# Substitutions in a minibinder against a ComF family protein

The target is a ComF family protein from Bacteroidales.

Target sequence: MKKMLSQTISEARSFVADVLDFVFPRHCTVCGERLQKDEQFLCADCLLHLPRTGLASAEGNEIEQLFWGRVDIRRAMSFFRYHSASNYHRILMDLKFHGKPEIGIFMGRLMARELAGTKIFDGVDVIVPVPLAKSRLKKRGYNQSEMIARGISEITGLQIDTRSVVRTKANVSQIGKGRQQRQENVEGIFSLADSDALKGKHVLVVDDVLTTGATTISLISEIQKVCDAKCSVLTMAVASN

Starting binder: MKLVGYFVEKSKDENGKPIYTLTDIESDDGEPIKLDFEEFKKEVIPRSENMEKYDKNEYYALVDLDKEN

This is the structural model for those sequences.
């Protein structure tokens, strides 16, 4: 009796999903192909071919080397390698500009599941998503790094601290001259609103894209200048320019 | 070749003239770049390796910063 009712409810939900998909079809963020009923955001093919770095078990990897001699870190890695010319830029477009925070949560879950049992989460007490400036947060409606962190938190059980670090400065860029500004304009852009919350903790810094590492270094420098904290770094992507 | 992906938003200034706002999709460290039509036509269009239109006011532009205009 309950088995038959549960099957009928499941069949009705499947029918409604089929009708909605016919009227409002969902497409893969990366390749644009129509998603199957059991797929979310990325089709199975694009998920399979997502260009993973494979760095989680490699001590001294290329991502960790960006921080050596500049700040003290425990572990660092980026989940996949992003080429500006590839279709994987569309994950960033959807996450940051098309009002789809759910792709960040999806990617965070994926990252946490695939990196389970690696050392990246070992000893971590709290996740700190890289803060977004207030003006950008108002325009975007969410912090994309927090969305990724939520997906990670759902799998790992790690708590997220969104309040202890704030971004206090944004700098101007110009097209054709922007190379210099990415590196020079990151000093002094973070401050701690609550250093006691992070004191003595192992912090996992989470961001969407790693480029030069300058933003992450500035954040970690500020944390470690003000309180006794250990830091690891996990980003969804690393840019391969 | 140095490729940078931009989210491009077309809007109007207080005088009704087009403004193009370019946001580097890989960074949140700087303010978006604002260009008028002549600047956009001169600095962006000839350097664009790929442009994707999402609607009349929103584009993705892959720009080669090393390319001469």
């Amino acid at each position: 009796m309950k088995k038959m009712l549960s099957q009928t409810i499941s069949e009705a939900r499947s029918f409604v999903a089929d009708v909605l998909d016919f009227v409002f079809p969902r497409h893969c963020t990366v390749c644009g192909e129509r998603l199957q009923k059991d797929e979310q955001f990325l089709c199975a093919d694009c998920l399979l071919h997502l260009p993973r770095t494979g760095l989680a078990s490699a001590e001294g990897n290329e991502i960790e080397q960006l921080f050596w001699g500049r700040v003290d870190i425990r572990r660092a890695m980026s989940f996949f390698r992003y080429h500006s010319a590839s279709n994987y830029h569309r994950i960033l477009m959807d996450l940051k500009f098309h009002g789809k925070p759910e792709i960040g949560i999806f990617m965070g879950r994926l990252m946490a599941r695939e990196l389970a049992g690696t050392k990246i989460f070992d000893g971590v007490d709290v996740i700190v998503p890289v803060p977004l400036a207030k003006s950008r947060l108002k325009k975007r409606g969410y912090n994309q790094s927090e969305m990724i962190a939520r997906g990670i938190s759902e799998i790992t059980g790690l708590q997220i601290d969104t309040r202890s670090v704030v971004r206090t400065k944004a700098n101007v860029s110009q097209i054709g001259k922007g190379r210099q500004q990415r590196q020079e304009n990151v000093e002094g852009i973070f401050s701690l609103a609550d250093s006691d919350a992070l004191k003595g903790k192992h912090v996992l810094v989470v961001d969407d894209v790693l480029t030069t590492g300058a933003t992450t270094i500035s954040l970690i420098s500020e944390i470690q200048k003000v309180c006794d904290a250990k830091c690891s770094v996990l980003t969804m992507a690393v840019a391969s320019n | 070749m140095k490729l940078v992906g931009y989210f491009v938003e077309k809007s109007k200034d207080e005088n009704g003239k087009p403004i193009y706002t370019l946001t580097d999709i890989e960074s949140d460290d700087g303010e978006p770049i604002k260009l008028d039509f002549e600047e956009f036509k001169k600095e962006v269009i000839p350097r664009s390796e790929n442009m994707e239109k999402y609607d009349k006011n929103e584009y993705y532009a892959l720009v080669d910063l090393d390319k001469e205009n």

Nothing here is measured in a lab: all structures and outcomes are computed predictions.

## The strands and central loop

Problem: Is the binder mutant F7K/L22I/R47K predicted to enhance binding?

Solution: No, predicted binding falls sharply, with no reliable pose. Binder F7 rests on target M93 and F97, whereas L22 and R47 make little or no contact. A charge on that hydrophobic patch is the likeliest problem, though F7K is not tested alone.

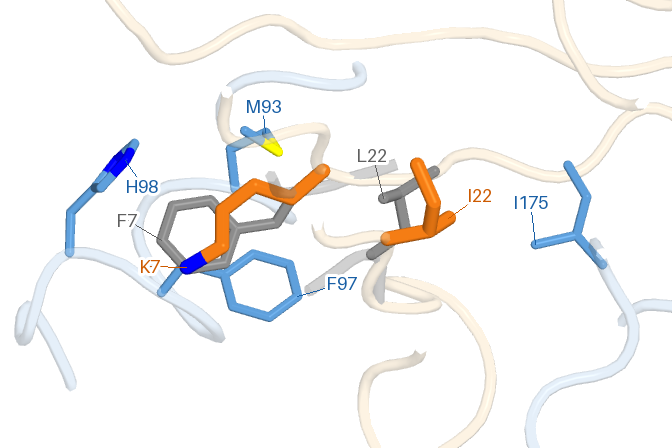
F7K/L22I near target M93, F97 and I175, with old side chains gray, new ones orange and target residues blue. Here and below, any dashes link polar atoms that lie close in one sampled model; the description keeps to bonds found in a majority of the models.

Problem: What's the verdict on F7H/G30V/E58D?

Solution: Favorable: predicted binding improves, making this the current lead. Binder H7 still lies against target M93 and F97. V30 keeps glycine's backbone hydrogen bond to target R136 and adds packing on S173 and R182. D58 hydrogen-bonds to target H98, which glutamate only grazes. Either addition could help.

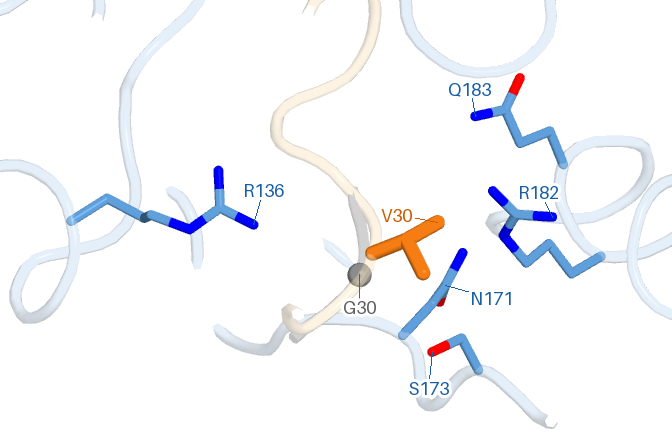
G30V near target R136, S173 and R182.

Problem: Is D29R/E52L/Y54F likely to hurt the interaction?

Solution: Yes, it likely does, so the lead stays. At binder position 29, arginine trades a salt bridge with target R167 for one with E184. L52 gives up a salt bridge to target R90 and a hydrogen bond to H89, while F54 preserves packing on target M93 and H98. Losing the two acids probably matters most.

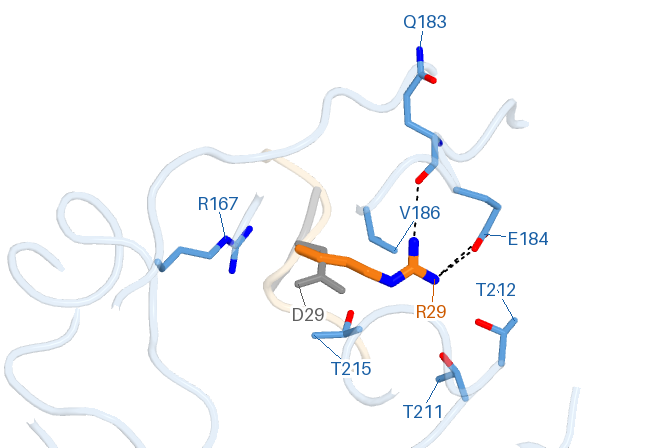
D29R near target R167, E184 and T215.

Problem: What is the expected outcome of I25V/E26L?

Solution: Probably improved binding, and this becomes the current lead. Binder V25 loses target H89 but retains L92, F97 and a backbone hydrogen bond to K96. L26 adds target T211 to glutamate's contacts with Y82 and V209. Leucine plausibly suits these largely nonpolar neighbors better than an acid does.

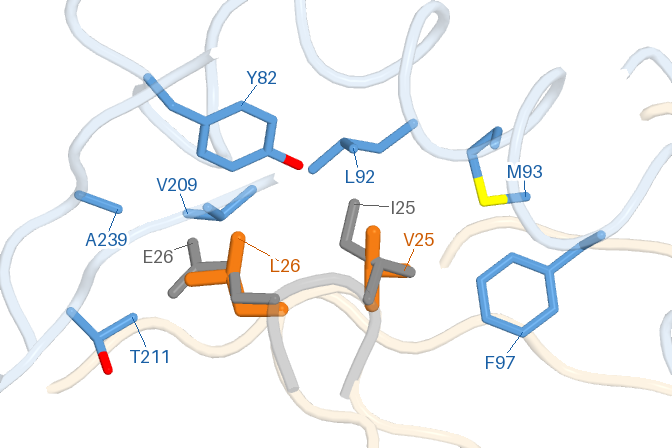
I25V/E26L near target Y82, L92, F97, V209 and T211.

## The strands flanking the loop

Problem: Does G5P/P18I/T23D enhance predicted binding?

Solution: No, it is about unaltered, and the lead stays. Binder P5 packs against target Y82 and S84, D23 adds a salt bridge to target R136, and I18 makes no lasting contact. Losses elsewhere, including binder L26 against target V209, may offset the gains.

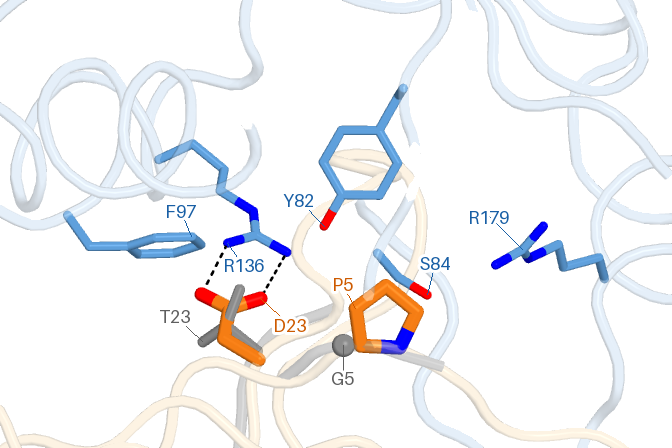
G5P/T23D near target Y82, S84, F97 and R136.

Problem: What's the verdict on P18I/I33V/E38D?

Solution: Neutral: predicted binding hardly moves, so the lead stays. Binder positions 18 and 38 lie off the interface. The smaller V33 loses target S173 but still covers Q174 and I175, which appears sufficient.

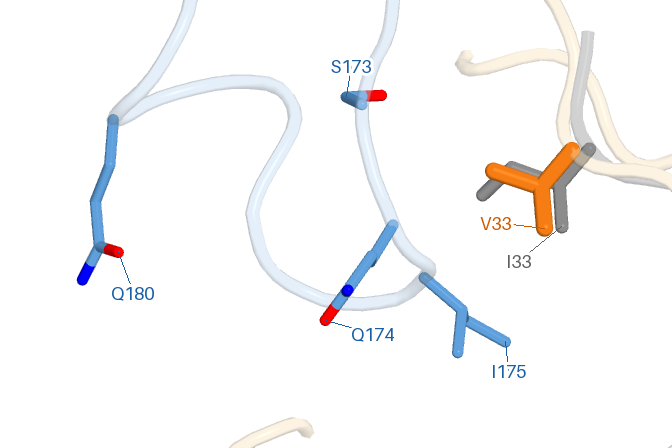
I33V near target S173, Q174 and I175.

## The loop and its neighbors

Problem: Is D24K/D28Q/R47M likely to hurt the interaction?

Solution: Yes, severely: the mutant has no dependable pose and is dropped. In the lead, binder D24 and R47 only brush the target, but D28 forms salt bridges with target K96, R136 and R140. Neutral glutamine cannot balance that positive cluster, making D28Q the main suspect.

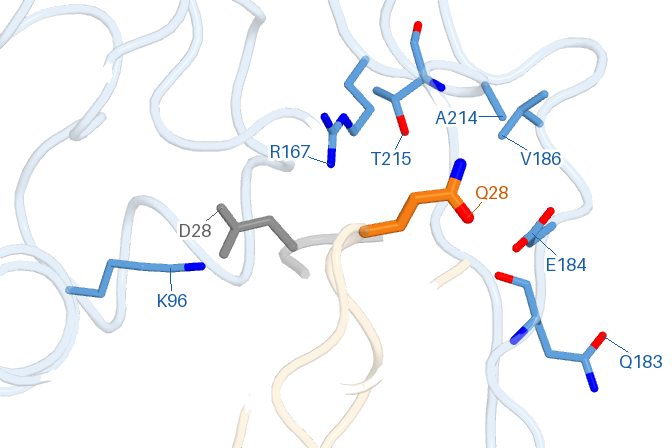
D28Q, overlaid on the earlier pose, near target K96, R167 and T215.

Problem: What is the expected outcome of D24F/S27E/I33M?

Solution: Probably much weaker binding, with no trustworthy pose, so the lead stays. There, binder D24 grazes target K96, the S27 backbone hydrogen-bonds to target R136, and I33 covers target S173 through I175. Larger or longer side chains might crowd the loop, but the contacts identify no culprit.

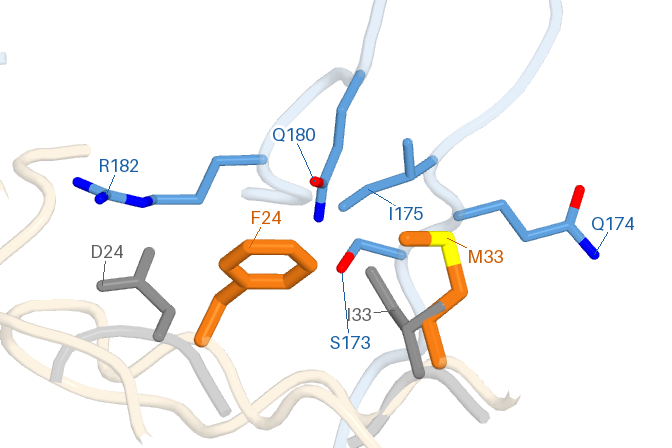
D24F/I33M, overlaid on the earlier pose, near target S173, I175 and R182.

Problem: Does L22W/V30K/E43D enhance predicted binding?

Solution: No, it reduces it, and the lead stays. Binder W22 packs more fully on target I175, while position 43 remains marginal. K30 keeps the backbone bond to target R136 and exchanges packing on N171 for E184, but brings positive charge near target R182. That repulsion may outweigh tryptophan's added contact.

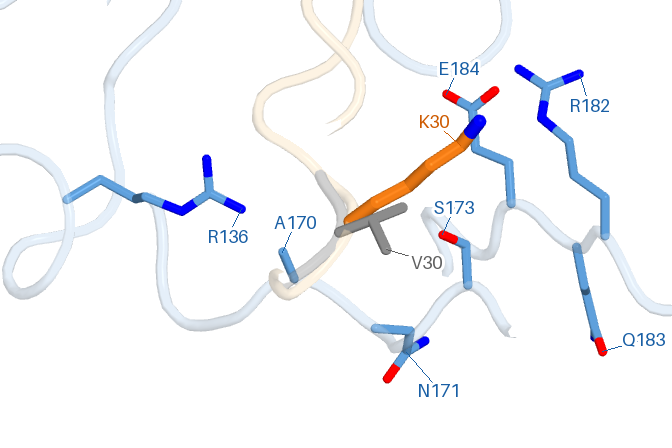
V30K near target R136, R182 and E184.

Problem: What's the verdict on K2E/D28Q/Y60N?

Solution: Strongly unfavorable: predicted binding is far weaker, no convincing pose emerges, and the lead stays. Binder K2 has no stable contact to lose, but D28Q again removes the acid from the basic cluster. Y60N also removes a ring that packs on target H89 and M93 and a hydroxyl that bonds to the S84 backbone. Either loss could be responsible.

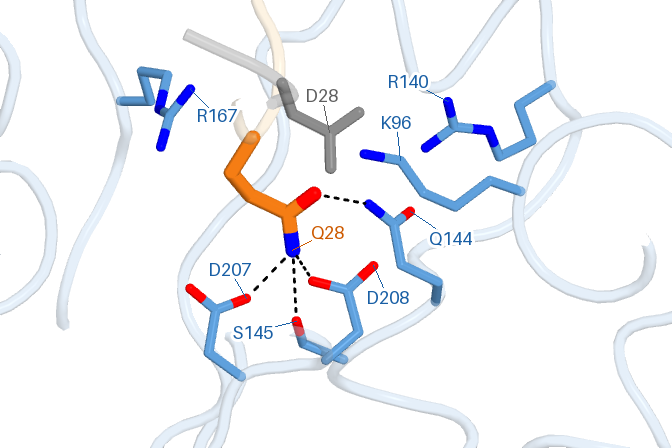
D28Q near target K96, R140 and Q144.

Problem: Is L26S/D28S/L65T likely to hurt the interaction?

Solution: Yes, it likely does, and the lead stays. Binder S26 retains target Y82 but loses V209 and T211. S28 forfeits the salt bridges, leaving only a backbone hydrogen bond to target Q144. Position 65 remains peripheral. New backbone bonds elsewhere apparently cannot replace the lost packing and charge.

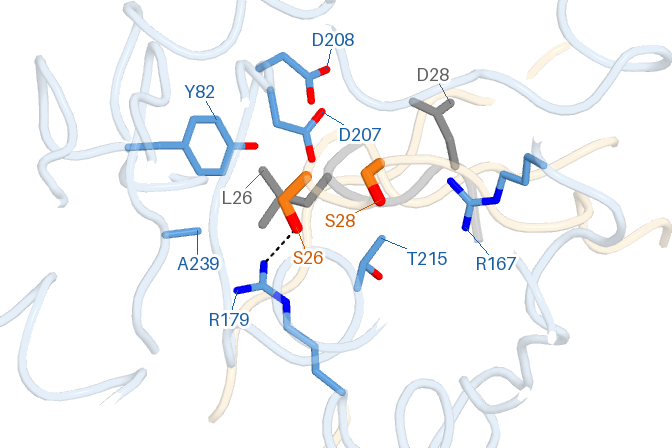
L26S/D28S near target Y82, R167 and D208.

Problem: What is the expected outcome of D28Y/R47M/E68Y?

Solution: Probably diminished binding, so the lead stays. Binder Y28 hydrogen-bonds to the backbone of target V130 and P131 and packs on V130, R167 and T215, but makes no salt bridges. M47 loses a faint contact, while Y68 gains packing on target G176 through G178. The new aromatic contacts seem a poor exchange for aspartate's charge.

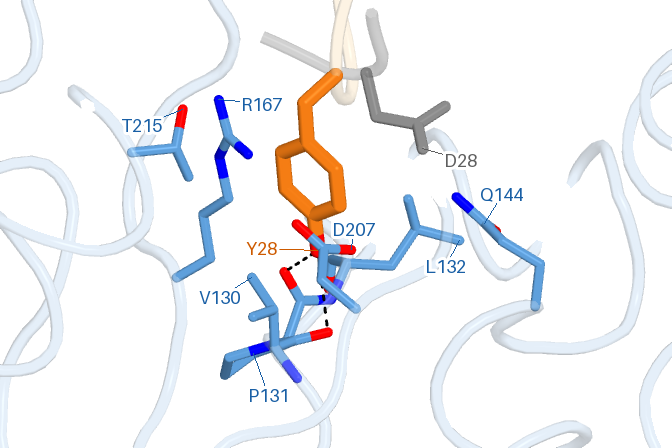
D28Y near target V130, P131, R167 and T215.

## Strand edges, outer loops and the helix

Problem: Does N15D/T23D enhance predicted binding?

Solution: No, it greatly reduces it, leaving no reliable pose, and the lead stays. Binder N15 has no regular target partner, and T23 rests on target F97. Since T23D is tolerated alongside G5P/P18I, the contacts do not explain this result.

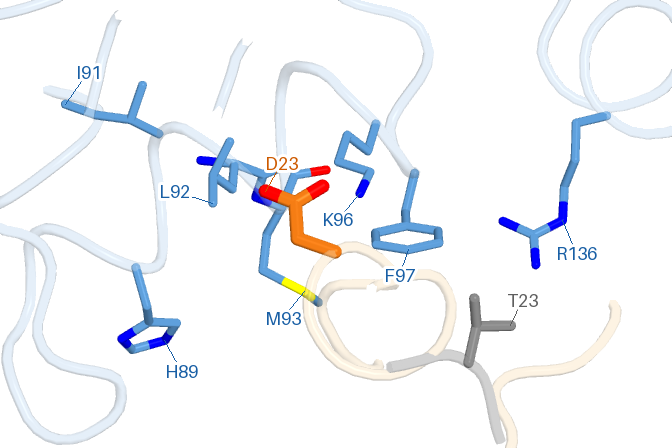
T23D, overlaid on the earlier pose, near target K96, F97 and R136.

Problem: What's the verdict on K2N/N50H?

Solution: Neutral: predicted binding is essentially unchanged, as is the lead. Neither binder loop position holds a target contact before or after, which probably explains the tolerance.

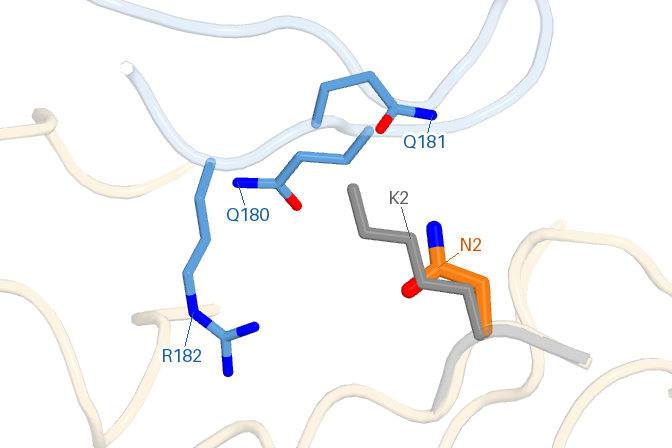
K2N with target Q180, Q181 and R182.

Problem: Is I33D/E43D likely to hurt the interaction?

Solution: Yes, badly: no credible pose is predicted, and the lead stays. Binder E43 only skims the target, whereas I33 packs along target S173, Q174 and I175. Valine is tolerated there, so exchanging a branched hydrophobic group for a charge is the likelier cause.

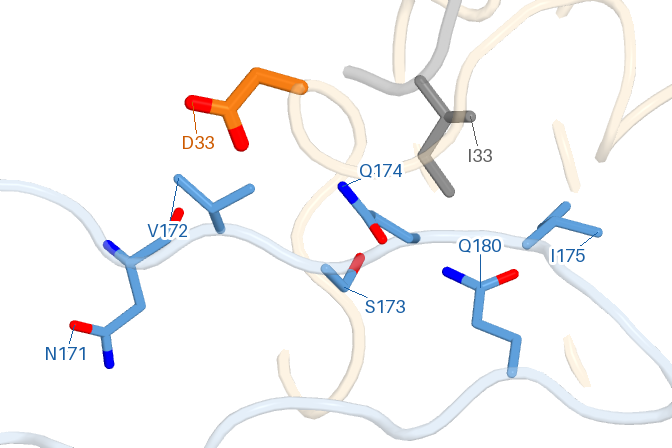
I33D, overlaid on the earlier pose, near target S173, Q174 and I175.

Problem: What is the expected outcome of T23D/F37E/I45L?

Solution: Probably improved binding, and this becomes the current lead. Binder D23 keeps target F97 and adds a salt bridge to R136, which also gains a backbone hydrogen bond with binder D28. A few contacts elsewhere disappear, and helix positions 37 and 45 remain off the interface. T23D has now accompanied neutral, much worse and better predictions, so its salt bridge alone cannot take the credit.

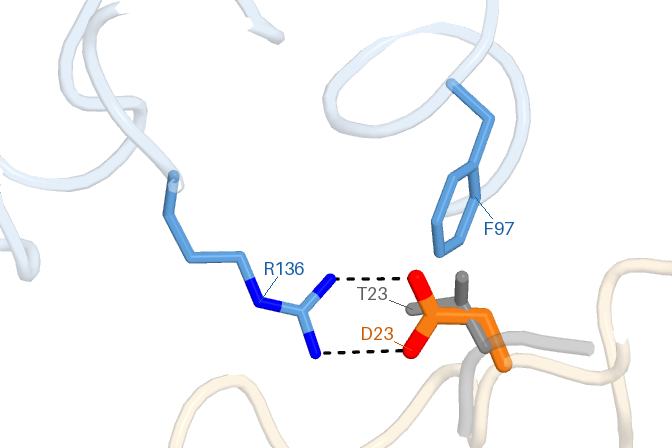
T23D near target F97 and R136.

## What the target wants from a binder

The best design overall carries F7H/T23D/I25V/E26L/G30V/F37E/I45L/E58D. Its modelled interface is confident, and its predicted binding is far better than the starting binder's.

Final binder: MKLVGYHVEKSKDENGKPIYTLDDVLSDDVEPIKLDEEEFKKEVLPRSENMEKYDKNDYYALVDLDKEN

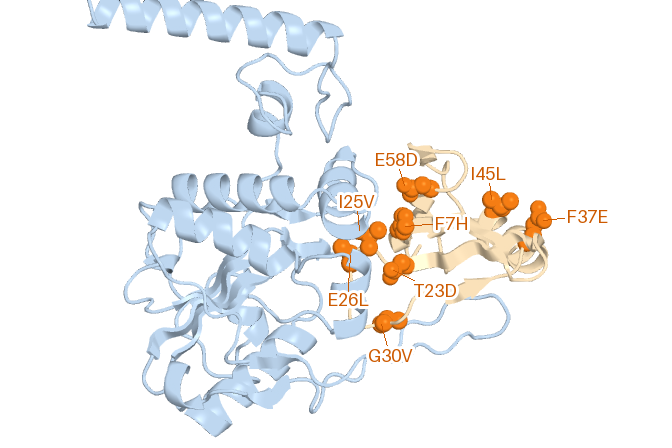
The final complex, with the target pale blue, the binder pale orange and side chains that differ from the start as orange spheres.

The predictions favor an acidic loop flanked by hydrophobic packing, although substitutions always come in groups, so individual preferences are inferences. The clearest is aspartate at binder position 28, facing target K96, R136 and R140: every mutant replacing it fares worse. Binder D29 and E52 also seem worth keeping, opposite target R167 and R90. D58 supplies a hydrogen bond to target H98, while the benefit of D23 depends on its companions.

For packing, the predictions favor rings at binder positions 7, 54 and 60 around target M93, valine at 25 against target L92 and F97, and leucine at 26 against target Y82 and V209. Valine suits binder position 30, and isoleucine or valine suits 33, beside target I175.

The predictions argue against lysine at binder positions 7 or 30, serine at 26, aspartate at 33 and, above all, losing the negative charge at 28.